# Antibody contacts with a MafI family immunity protein

The target is a MafI family immunity protein from Bacteroidota, possibly one domain of a longer protein. The site combines loops rich in acidic and polar residues with a largely hydrophobic helical surface and its neighbouring loop.

Target sequence: MINEILTLDDVKQFAKELISEGLSFHPDDDFHDYVNLETKEPTYSEEEAGLRNKLMDKCFEICEQEDVDIYTLMMEEFLLETGLNKIIPLPSNE

Starting antibody Fv: VH: QVQLQESGPGLVKPSQTLSLTCSFSGFSLSTSGMGVGWIRQPSGKGLEWLAHIQWDDRKKYNPSLKSRLTISKDTSKNQVSLKITSVTAADTAVYFCAHLEPPLPYLDYWGQGTLVTVSS VL: DIQMTQSTSSLSASVGDRVTITCRASQSVSDFLNWYQQKPGKAVKLLIYYAKTLQSGVPSRFSGSGSGTDYTLTISSLQQEDFATYFCQQSYRYTFTFGQGTKLEIK

Here is the predicted structure of the unmutated complex.
Amino acid sequence: MINEILTLDDVKQFAKELISEGLSFHPDDDFHDYVNLETKEPTYSEEEAGLRNKLMDKCFEICEQEDVDIYTLMMEEFLLETGLNKIIPLPSNE
Amino acid sequence: QVQLQESGPGLVKPSQTLSLTCSFSGFSLSTSGMGVGWIRQPSGKGLEWLAHIQWDDRKKYNPSLKSRLTISKDTSKNQVSLKITSVTAADTAVYFCAHLEPPLPYLDYWGQGTLVTVSS
Amino acid sequence: DIQMTQSTSSLSASVGDRVTITCRASQSVSDFLNWYQQKPGKAVKLLIYYAKTLQSGVPSRFSGSGSGTDYTLTISSLQQEDFATYFCQQSYRYTFTFGQGTKLEIK
């Protein structure tokens, strides 16, 4: 897991790592709310969820500094990493 | 073909717990990228999102109601349940369940709705 | 919460008319904006998602436009079956909220 968010590339890397863990996530999510389907236990420990919440807060800070909409960025990363952009088209400027 | 159907008690007394079930077909919550949401509409009023649950058991609640709401799923039965505790007349509404497509959250298929009346 | 406002609660038009329904958000929702159609006795139907993308099976006379805080649903040539109530909904951030609805009545 990436442990610092300093650039937009770090924001994208954090999103990719969450997707590799099998998450369909939203930037407003609280990582304490995730549950393992088989065990019915929290997916993350208090420390792991707290870390992920703090990393997301840093993503908000970096996106604000760079004048980037975090919700759009995270949605686009999810669609690209999962291949769903072939089913749910990304918006076009053209 | 995606279909959803709500079922509920019709009538509930104040202070009791309202229990609702959404039975669905044409998709599974064991499959990545699928979810089910609950929406209500009081008579003559607008729509209010209540909660949703996704394939990975991730749950989200309307914060104004969160202390009273519990959403759960039974993947083997293709069912999602919603409970609302300590009901009042303000909880009288038509309740809908709907299929949710993340990460662009939208509700592409809805049930017909079920009326729940809270009355003494 | 992001408040969604549909300034027109009821609108009358004739078959064949071009109809526009507007929706304003209390803050930018960056195209995370959906349009729904509700008819009495029928399931609610998604028309448009992500501001401009037409749902499969929805007639091409429906279109969405706008950006930021101001969004519009357009019916290019009104048909008899378009008598319904139309809701916008933001999905930008929790809590997801709906406009109060615009009832379209056919003269």

Every structure and binding outcome here comes from computer prediction, and none is measured. Antibody residues are marked HC (heavy chain) or LC (light chain), and unmarked residues belong to the target. Numbering runs sequentially along each chain. Each round is compared with the reference, the best design so far, and its replacements are carried forward only where stated.

## CDR-L3 and CDR-H2

Round 1 changes LC Tyr92 to Gly. The tyrosine lies against Asp69 and Tyr71, hydrogen-bonding to Asp69 and, through its backbone, to His26. In which direction, if any, does binding move?

Result: Sharply downward, the model predicts. It yields no reliable pose, so the new contacts are unknown. Glycine probably both removes a supporting ring and loosens the loop.

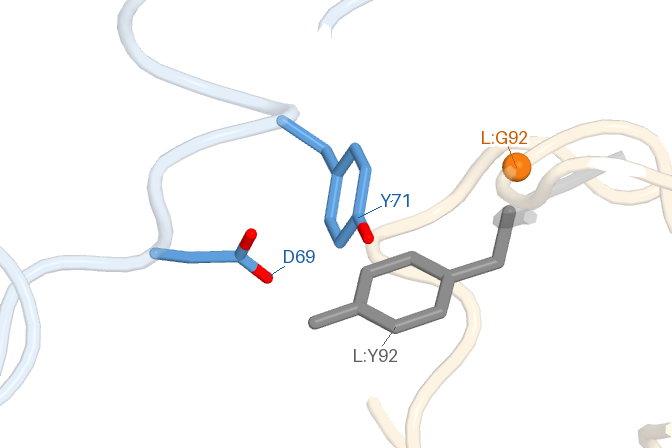
LC Tyr92 to Gly near Asp69 and Tyr71, with the old side chain gray, the new residue orange and target residues blue. In every panel, a dashed line is a polar contact in that particular model; the description keeps to bonds found in a majority of the models.

Round 2 changes HC Asp56 to Asn. The aspartate only grazes Leu23, Ser24, Val35 and Leu37. Will the antibody engage the target more strongly?

Result: No, predicted binding is about as strong. Asparagine hydrogen-bonds to the Gly22 backbone, and HC Asp57 gains contacts with Asn36 and the Leu37 backbone, without evident benefit.

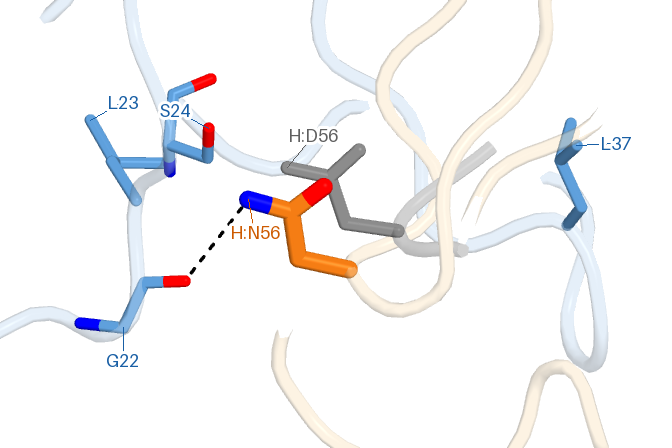
HC Asp56 to Asn near Gly22, Leu23, Ser24 and Leu37.

Round 3 changes HC Arg58 to Met. The arginine touches Phe25, forms a salt bridge with Asp29 and hydrogen-bonds to Tyr34 and the Ser24 backbone. Is binding preserved?

Result: Preserved and improved in the prediction, making this the reference. Methionine rests against Asp29 and Tyr34 without those polar bonds. They may not repay the cost of stripping water from arginine's charge.

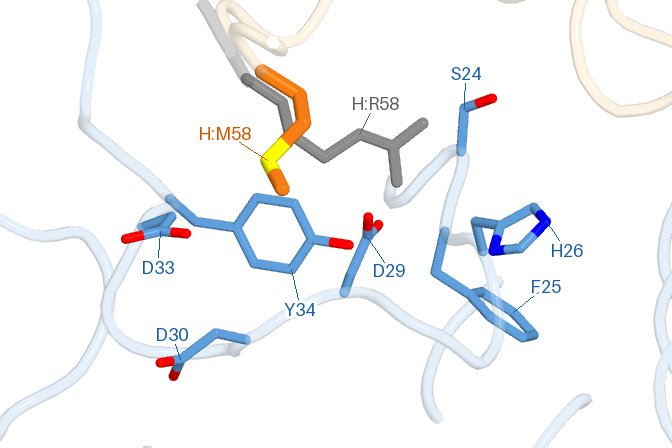
HC Arg58 to Met near Ser24, Phe25, Asp29 and Tyr34.

## CDR-L1, CDR-H3 and CDR-H2

Round 4 changes HC Tyr106 to Val and LC Phe32 to Val. The tyrosine brushes Ile88, while the phenylalanine covers Tyr71, Thr72 and Met75. Which way, if any, does binding move?

Result: Downward, as predicted binding deteriorates. Neither valine holds a lasting contact. The pose shifts, and LC Tyr50 leaves Met75. Lost aromatic cover over the helix is a plausible cause, though the replacements are not tested separately.

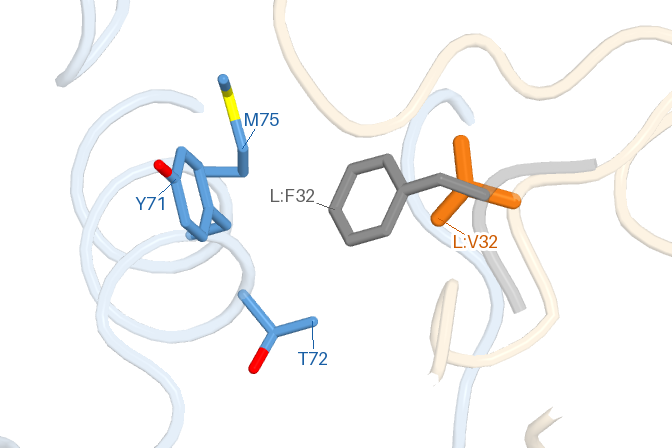
LC Phe32 to Val near Tyr71, Thr72 and Met75.

Round 5 changes HC Gln54 to Phe. The glutamine hydrogen-bonds to the Ser24 backbone. Will this let the antibody bind more strongly?

Result: No, about as strongly in the model. Phenylalanine leans on Ser24, HC Asp56 gains a hydrogen bond to Ser24 and HC Pro102 meets Phe78, while HC Leu104 leaves Ile88. Gains and losses seem to cancel.

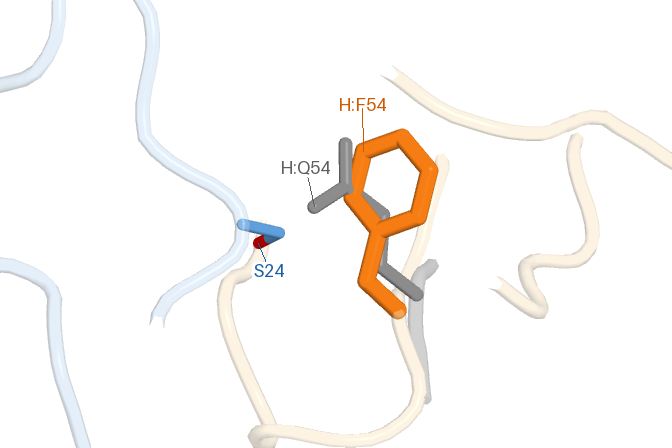
HC Gln54 to Phe beside Ser24.

Round 6 changes HC Gln54 to Phe and HC Met58 to Arg. The glutamine bonds to the Ser24 backbone, and the methionine touches Asp29 and Tyr34. Is binding preserved?

Result: No, predicted binding is reduced. Arginine regains its Asp29 salt bridge, while phenylalanine finds no stable contact. Rounds 3 and 5 suggest that arginine is the liability.

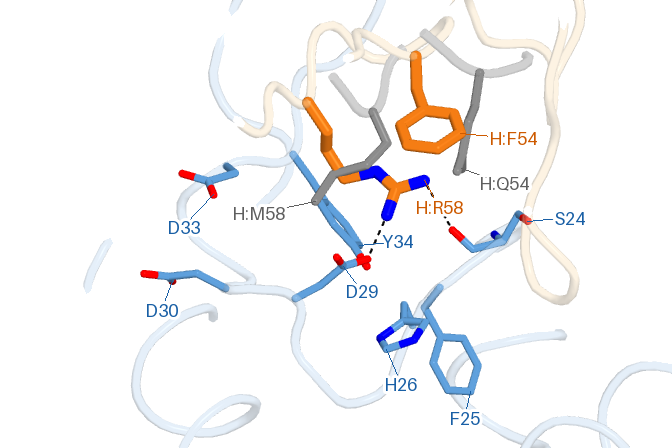
HC Met58 to Arg and HC Gln54 to Phe near Ser24, Asp29 and Tyr34.

## Around target Ile88 and Pro91

Round 7 changes HC Glu101 to Gln. The glutamate has no consistent target contact. In which direction, if any, does binding move?

Result: Upward. Predicted binding improves, and this becomes the reference. Glutamine settles against Ile88, probably because a neutral amide is easier than a carboxylate to place beside a hydrophobic residue on an acidic target.

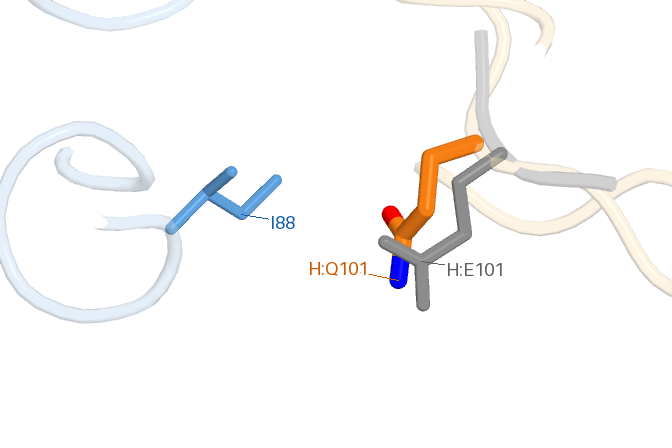
HC Glu101 to Gln beside Ile88.

Round 8 changes HC Pro102 to Gly and LC Tyr50 to Leu. The proline touches Ser24, and the tyrosine spans Met75, Leu90 and Pro91. Will the antibody engage more strongly?

Result: No, less strongly in the prediction. Glycine only skims Phe78, and leucine just reaches Ile88, Pro89 and Pro91. HC Gln54 also loses its Ser24 backbone bond. Thinner packing and a more flexible loop could both contribute.

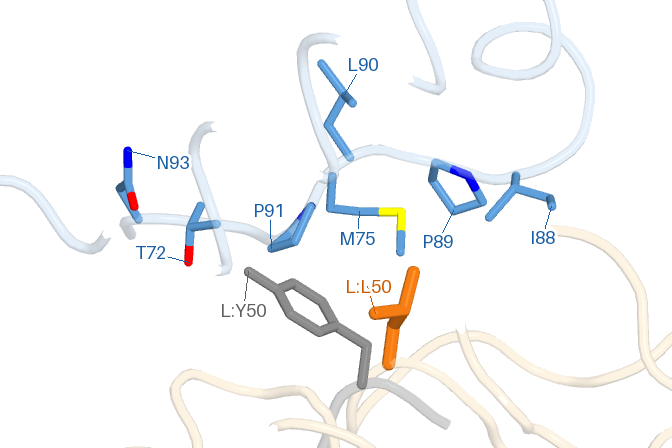
LC Tyr50 to Leu near Met75, Ile88, Pro89, Leu90 and Pro91.

## The target stretch from Ser24 to Leu37

Round 9 changes HC Asp57 to Trp and HC Lys60 to His. The aspartate touches Leu37, and the lysine forms a salt bridge with Asp29. Is binding preserved?

Result: Preserved and improved, as modelled, so both replacements enter the reference. Tryptophan covers Val35 and Leu37, while histidine makes no persistent contact. An indole plausibly suits this hydrophobic patch better than a carboxylate, but neither replacement can be credited alone.

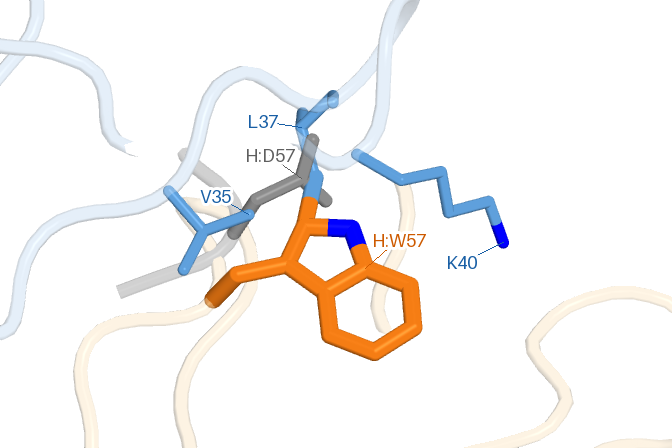
HC Asp57 to Trp near Val35, Leu37 and Lys40.

Round 10 changes LC Ser30 to Asn and LC Tyr94 to Val. The serine hydrogen-bonds to Asp69. The tyrosine lies along His26, Asp28 and Asp29, bonding to Asp29 and, through its backbone, to Asp28. Which way, if any, does binding move?

Result: Downward in the prediction. Asparagine keeps the Asp69 bond, but valine loses Asp29, and CDR-H3 gives up contacts with Met75 and Leu79. The shorter reach of valine may matter, though its effect is not isolated.

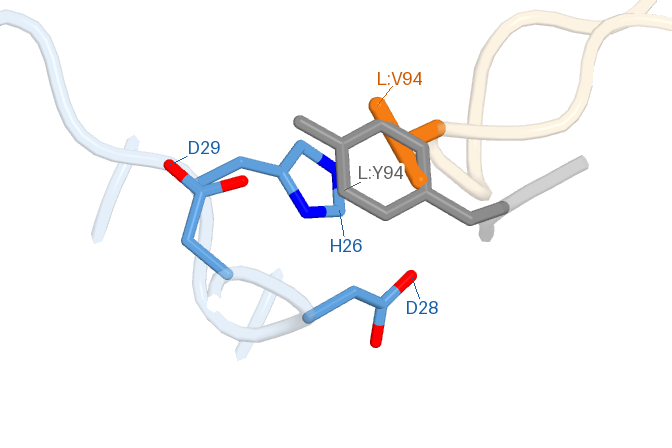
LC Tyr94 to Val near His26, Asp28 and Asp29.

Round 11 changes HC Asp56 to Thr. In this reference the aspartate hydrogen-bonds to both the backbone and side chain of Ser24. Will the antibody bind more strongly?

Result: No, it is predicted to bind far less strongly. Threonine merely brushes Leu23 and Leu37, and LC Tyr94 loses its Asp29 bond. The carboxylate appears to have become an anchor that a hydroxyl cannot replace.

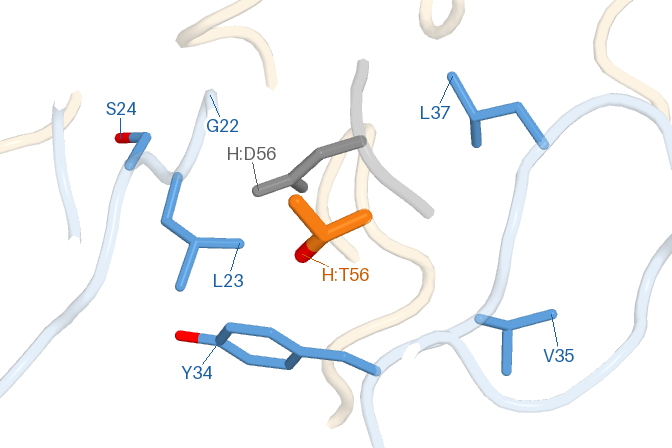
HC Asp56 to Thr near Leu23, Ser24 and Leu37.

Round 12 changes HC Gln54 to Phe and LC Tyr94 to Leu. The glutamine hydrogen-bonds to Ser24, while the tyrosine touches His26 and bonds to Asp28 and Asp29. Is binding preserved?

Result: No, modelled binding is reduced. Phenylalanine touches Ser24 and leucine touches His26 and Asp28, all without hydrogen bonds. Rounds 5 and 10 hint that losing the tyrosine matters more, without proving it.

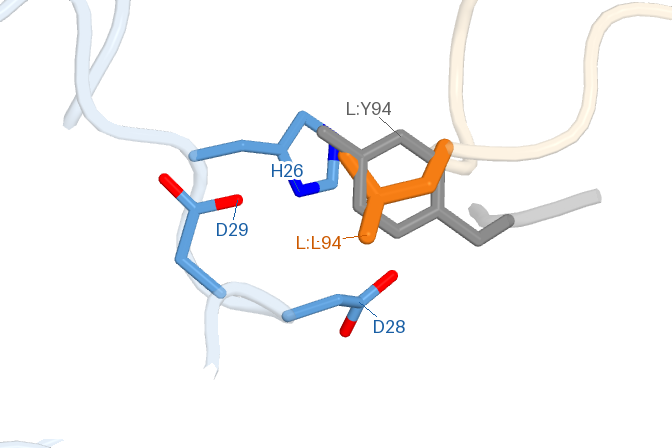
LC Tyr94 to Leu near His26, Asp28 and Asp29.

## CDR-H3 and its neighbours

Round 13 changes HC Pro103 to Leu. The proline sits against Met75, Phe78 and Leu79. In which direction, if any, does binding move?

Result: Steeply downward in the model. Leucine keeps Phe78 and Leu79 but trades Met75 for Leu84, and LC Tyr94 loses contacts with Asp28 and Asp29. Proline's compact, rigid ring probably matters more than added hydrophobic bulk.

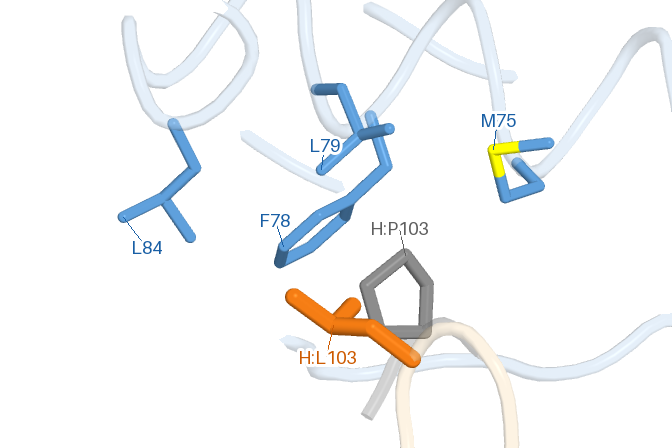
HC Pro103 to Leu near Met75, Phe78, Leu79 and Leu84.

Round 14 changes HC Leu104 to Tyr. The leucine contacts Met75 and Leu90. Will the antibody engage more strongly?

Result: No, predicted binding is much weaker. Tyrosine keeps Met75, reaches His26 and hydrogen-bonds to the Tyr71 backbone, but it leaves Leu90, and HC Pro103 loses Met75. The larger ring seems to disturb the loop's fit.

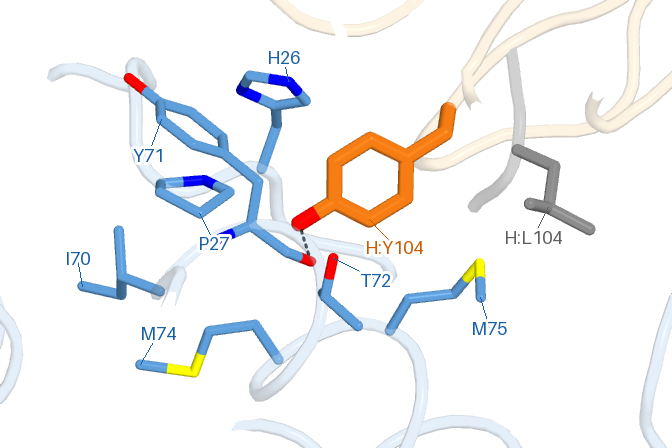
HC Leu104 to Tyr near His26, Tyr71 and Met75.

Round 15 changes HC Trp57 to Asn and HC Tyr106 to Pro. The tryptophan covers Val35 and Leu37, while the tyrosine has no lasting target contact. Is binding preserved?

Result: No, it is greatly reduced in the prediction. Asparagine still touches both residues, proline stays out of steady contact, and LC Tyr94 loses its Asp29 bond. These contacts hardly explain so large a drop. Less hydrophobic burial or a distorted CDR-H3 might.

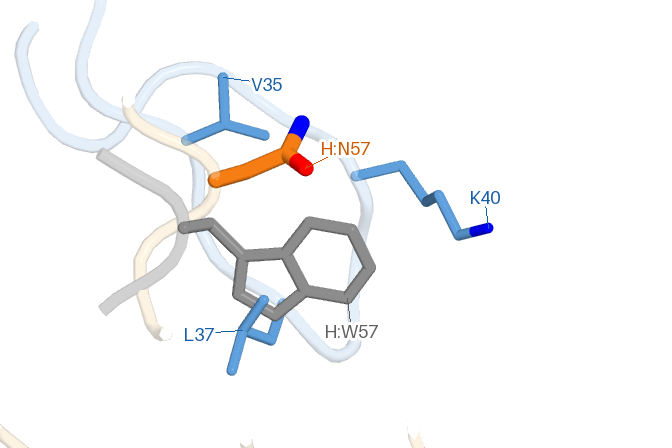
HC Trp57 to Asn near Val35, Leu37 and Lys40.

Round 16 changes HC Pro103 to Tyr and LC Ser30 to Gln. The proline meets Met75, Phe78 and Leu79, and the serine hydrogen-bonds to Asp69. Which way, if any, does binding move?

Result: Downward, with weaker computed binding. Tyrosine contacts Ser24, Phe78 and Leu84 but misses Met75 and Leu79. Glutamine touches Asp69 without a hydrogen bond. Either loss could be responsible.

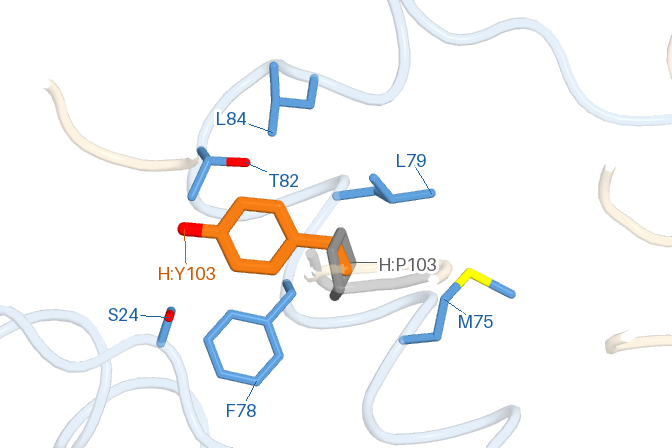
HC Pro103 to Tyr near Ser24, Met75, Phe78, Leu79 and Leu84.

## Around target Ser24

Round 17 changes HC Pro102 to Trp. The proline only grazes Ser24. Will this let the antibody bind more strongly?

Result: Yes, more strongly in the prediction, and this becomes the reference. Tryptophan lies against Ser24, His26 and Phe78 and hydrogen-bonds to the Ser24 backbone, while HC Trp55 gains a bond to the Gly22 backbone. Filling this space apparently outweighs the loss of LC Tyr94's bonds to Asp28 and Asp29.

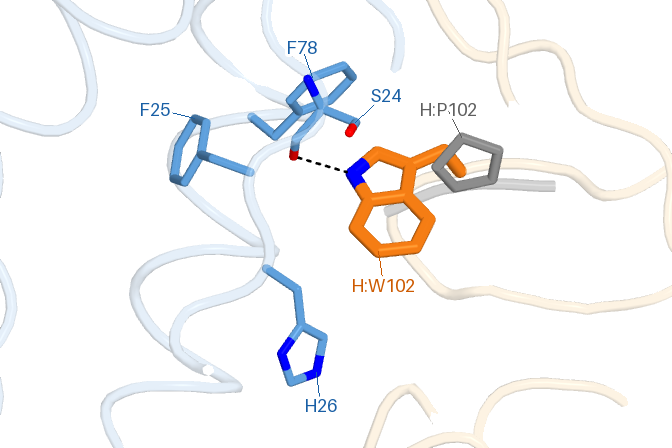
HC Pro102 to Trp near Ser24, Phe25, His26 and Phe78.

Round 18 changes HC Asp56 to Asn. The aspartate now nestles against Leu23 and Ser24, bonding to the latter's backbone and side chain. Is binding preserved?

Result: No, predicted binding falls sharply. Asparagine makes only glancing contacts, and HC Trp55 and HC Trp102 lose their bonds to the target backbone. The same replacement is neutral in round 2, probably because the aspartate there has no Ser24 bonds to lose.

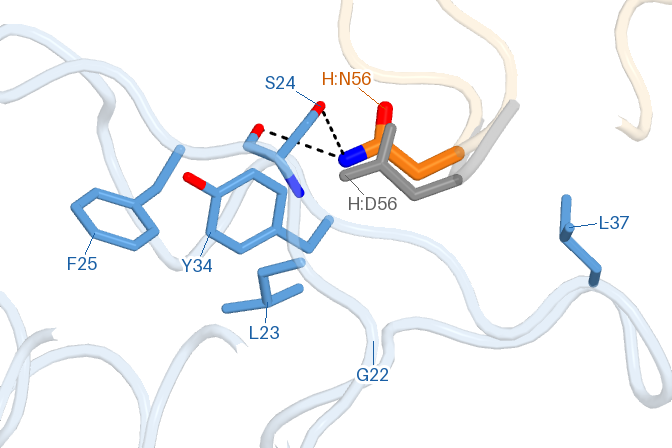
HC Asp56 to Asn near Gly22, Leu23, Ser24 and Leu37.

## The whole interface

The best design is the reference from round 17, predicted to bind far better than the start, with a confidently modelled interface. It carries HC Asp57 to Trp, HC Arg58 to Met, HC Lys60 to His, HC Glu101 to Gln and HC Pro102 to Trp.

Final sequence: VH: QVQLQESGPGLVKPSQTLSLTCSFSGFSLSTSGMGVGWIRQPSGKGLEWLAHIQWDWMKHYNPSLKSRLTISKDTSKNQVSLKITSVTAADTAVYFCAHLQWPLPYLDYWGQGTLVTVSS VL: DIQMTQSTSSLSASVGDRVTITCRASQSVSDFLNWYQQKPGKAVKLLIYYAKTLQSGVPSRFSGSGSGTDYTLTISSLQQEDFATYFCQQSYRYTFTFGQGTKLEIK

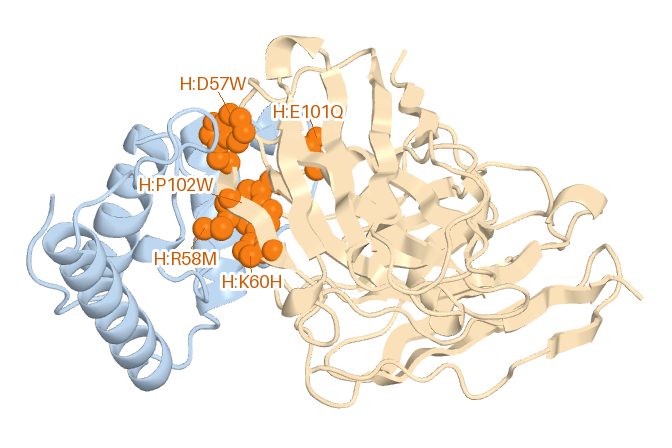
The final complex, with the target pale blue, the antibody pale orange and side chains that differ from the start as orange spheres.

Along the target's loops, the predictions favor HC Asp56 and HC Trp102 hydrogen-bonding to Ser24, with uncharged side chains elsewhere: HC Met58 against Tyr34 and HC Gln101 against Ile88. HC Trp57 beside Leu37 and HC His60, which bonds to Asp29 in the final model, are favored as a pair.

On the hydrophobic surface from Met75 to Leu90, they favor compact HC Pro103 and aliphatic HC Leu104, and beside Asp69 and Tyr71 they favor the ring of LC Tyr92. Paired replacements give more tentative support to the aromatics LC Phe32, LC Tyr50 and LC Tyr94.

The predictions argue against enlarging HC Pro103 or HC Leu104, shrinking the light-chain aromatics, replacing HC Asp56 once it bonds to Ser24, or choosing HC Arg58 merely because the target offers it a salt bridge.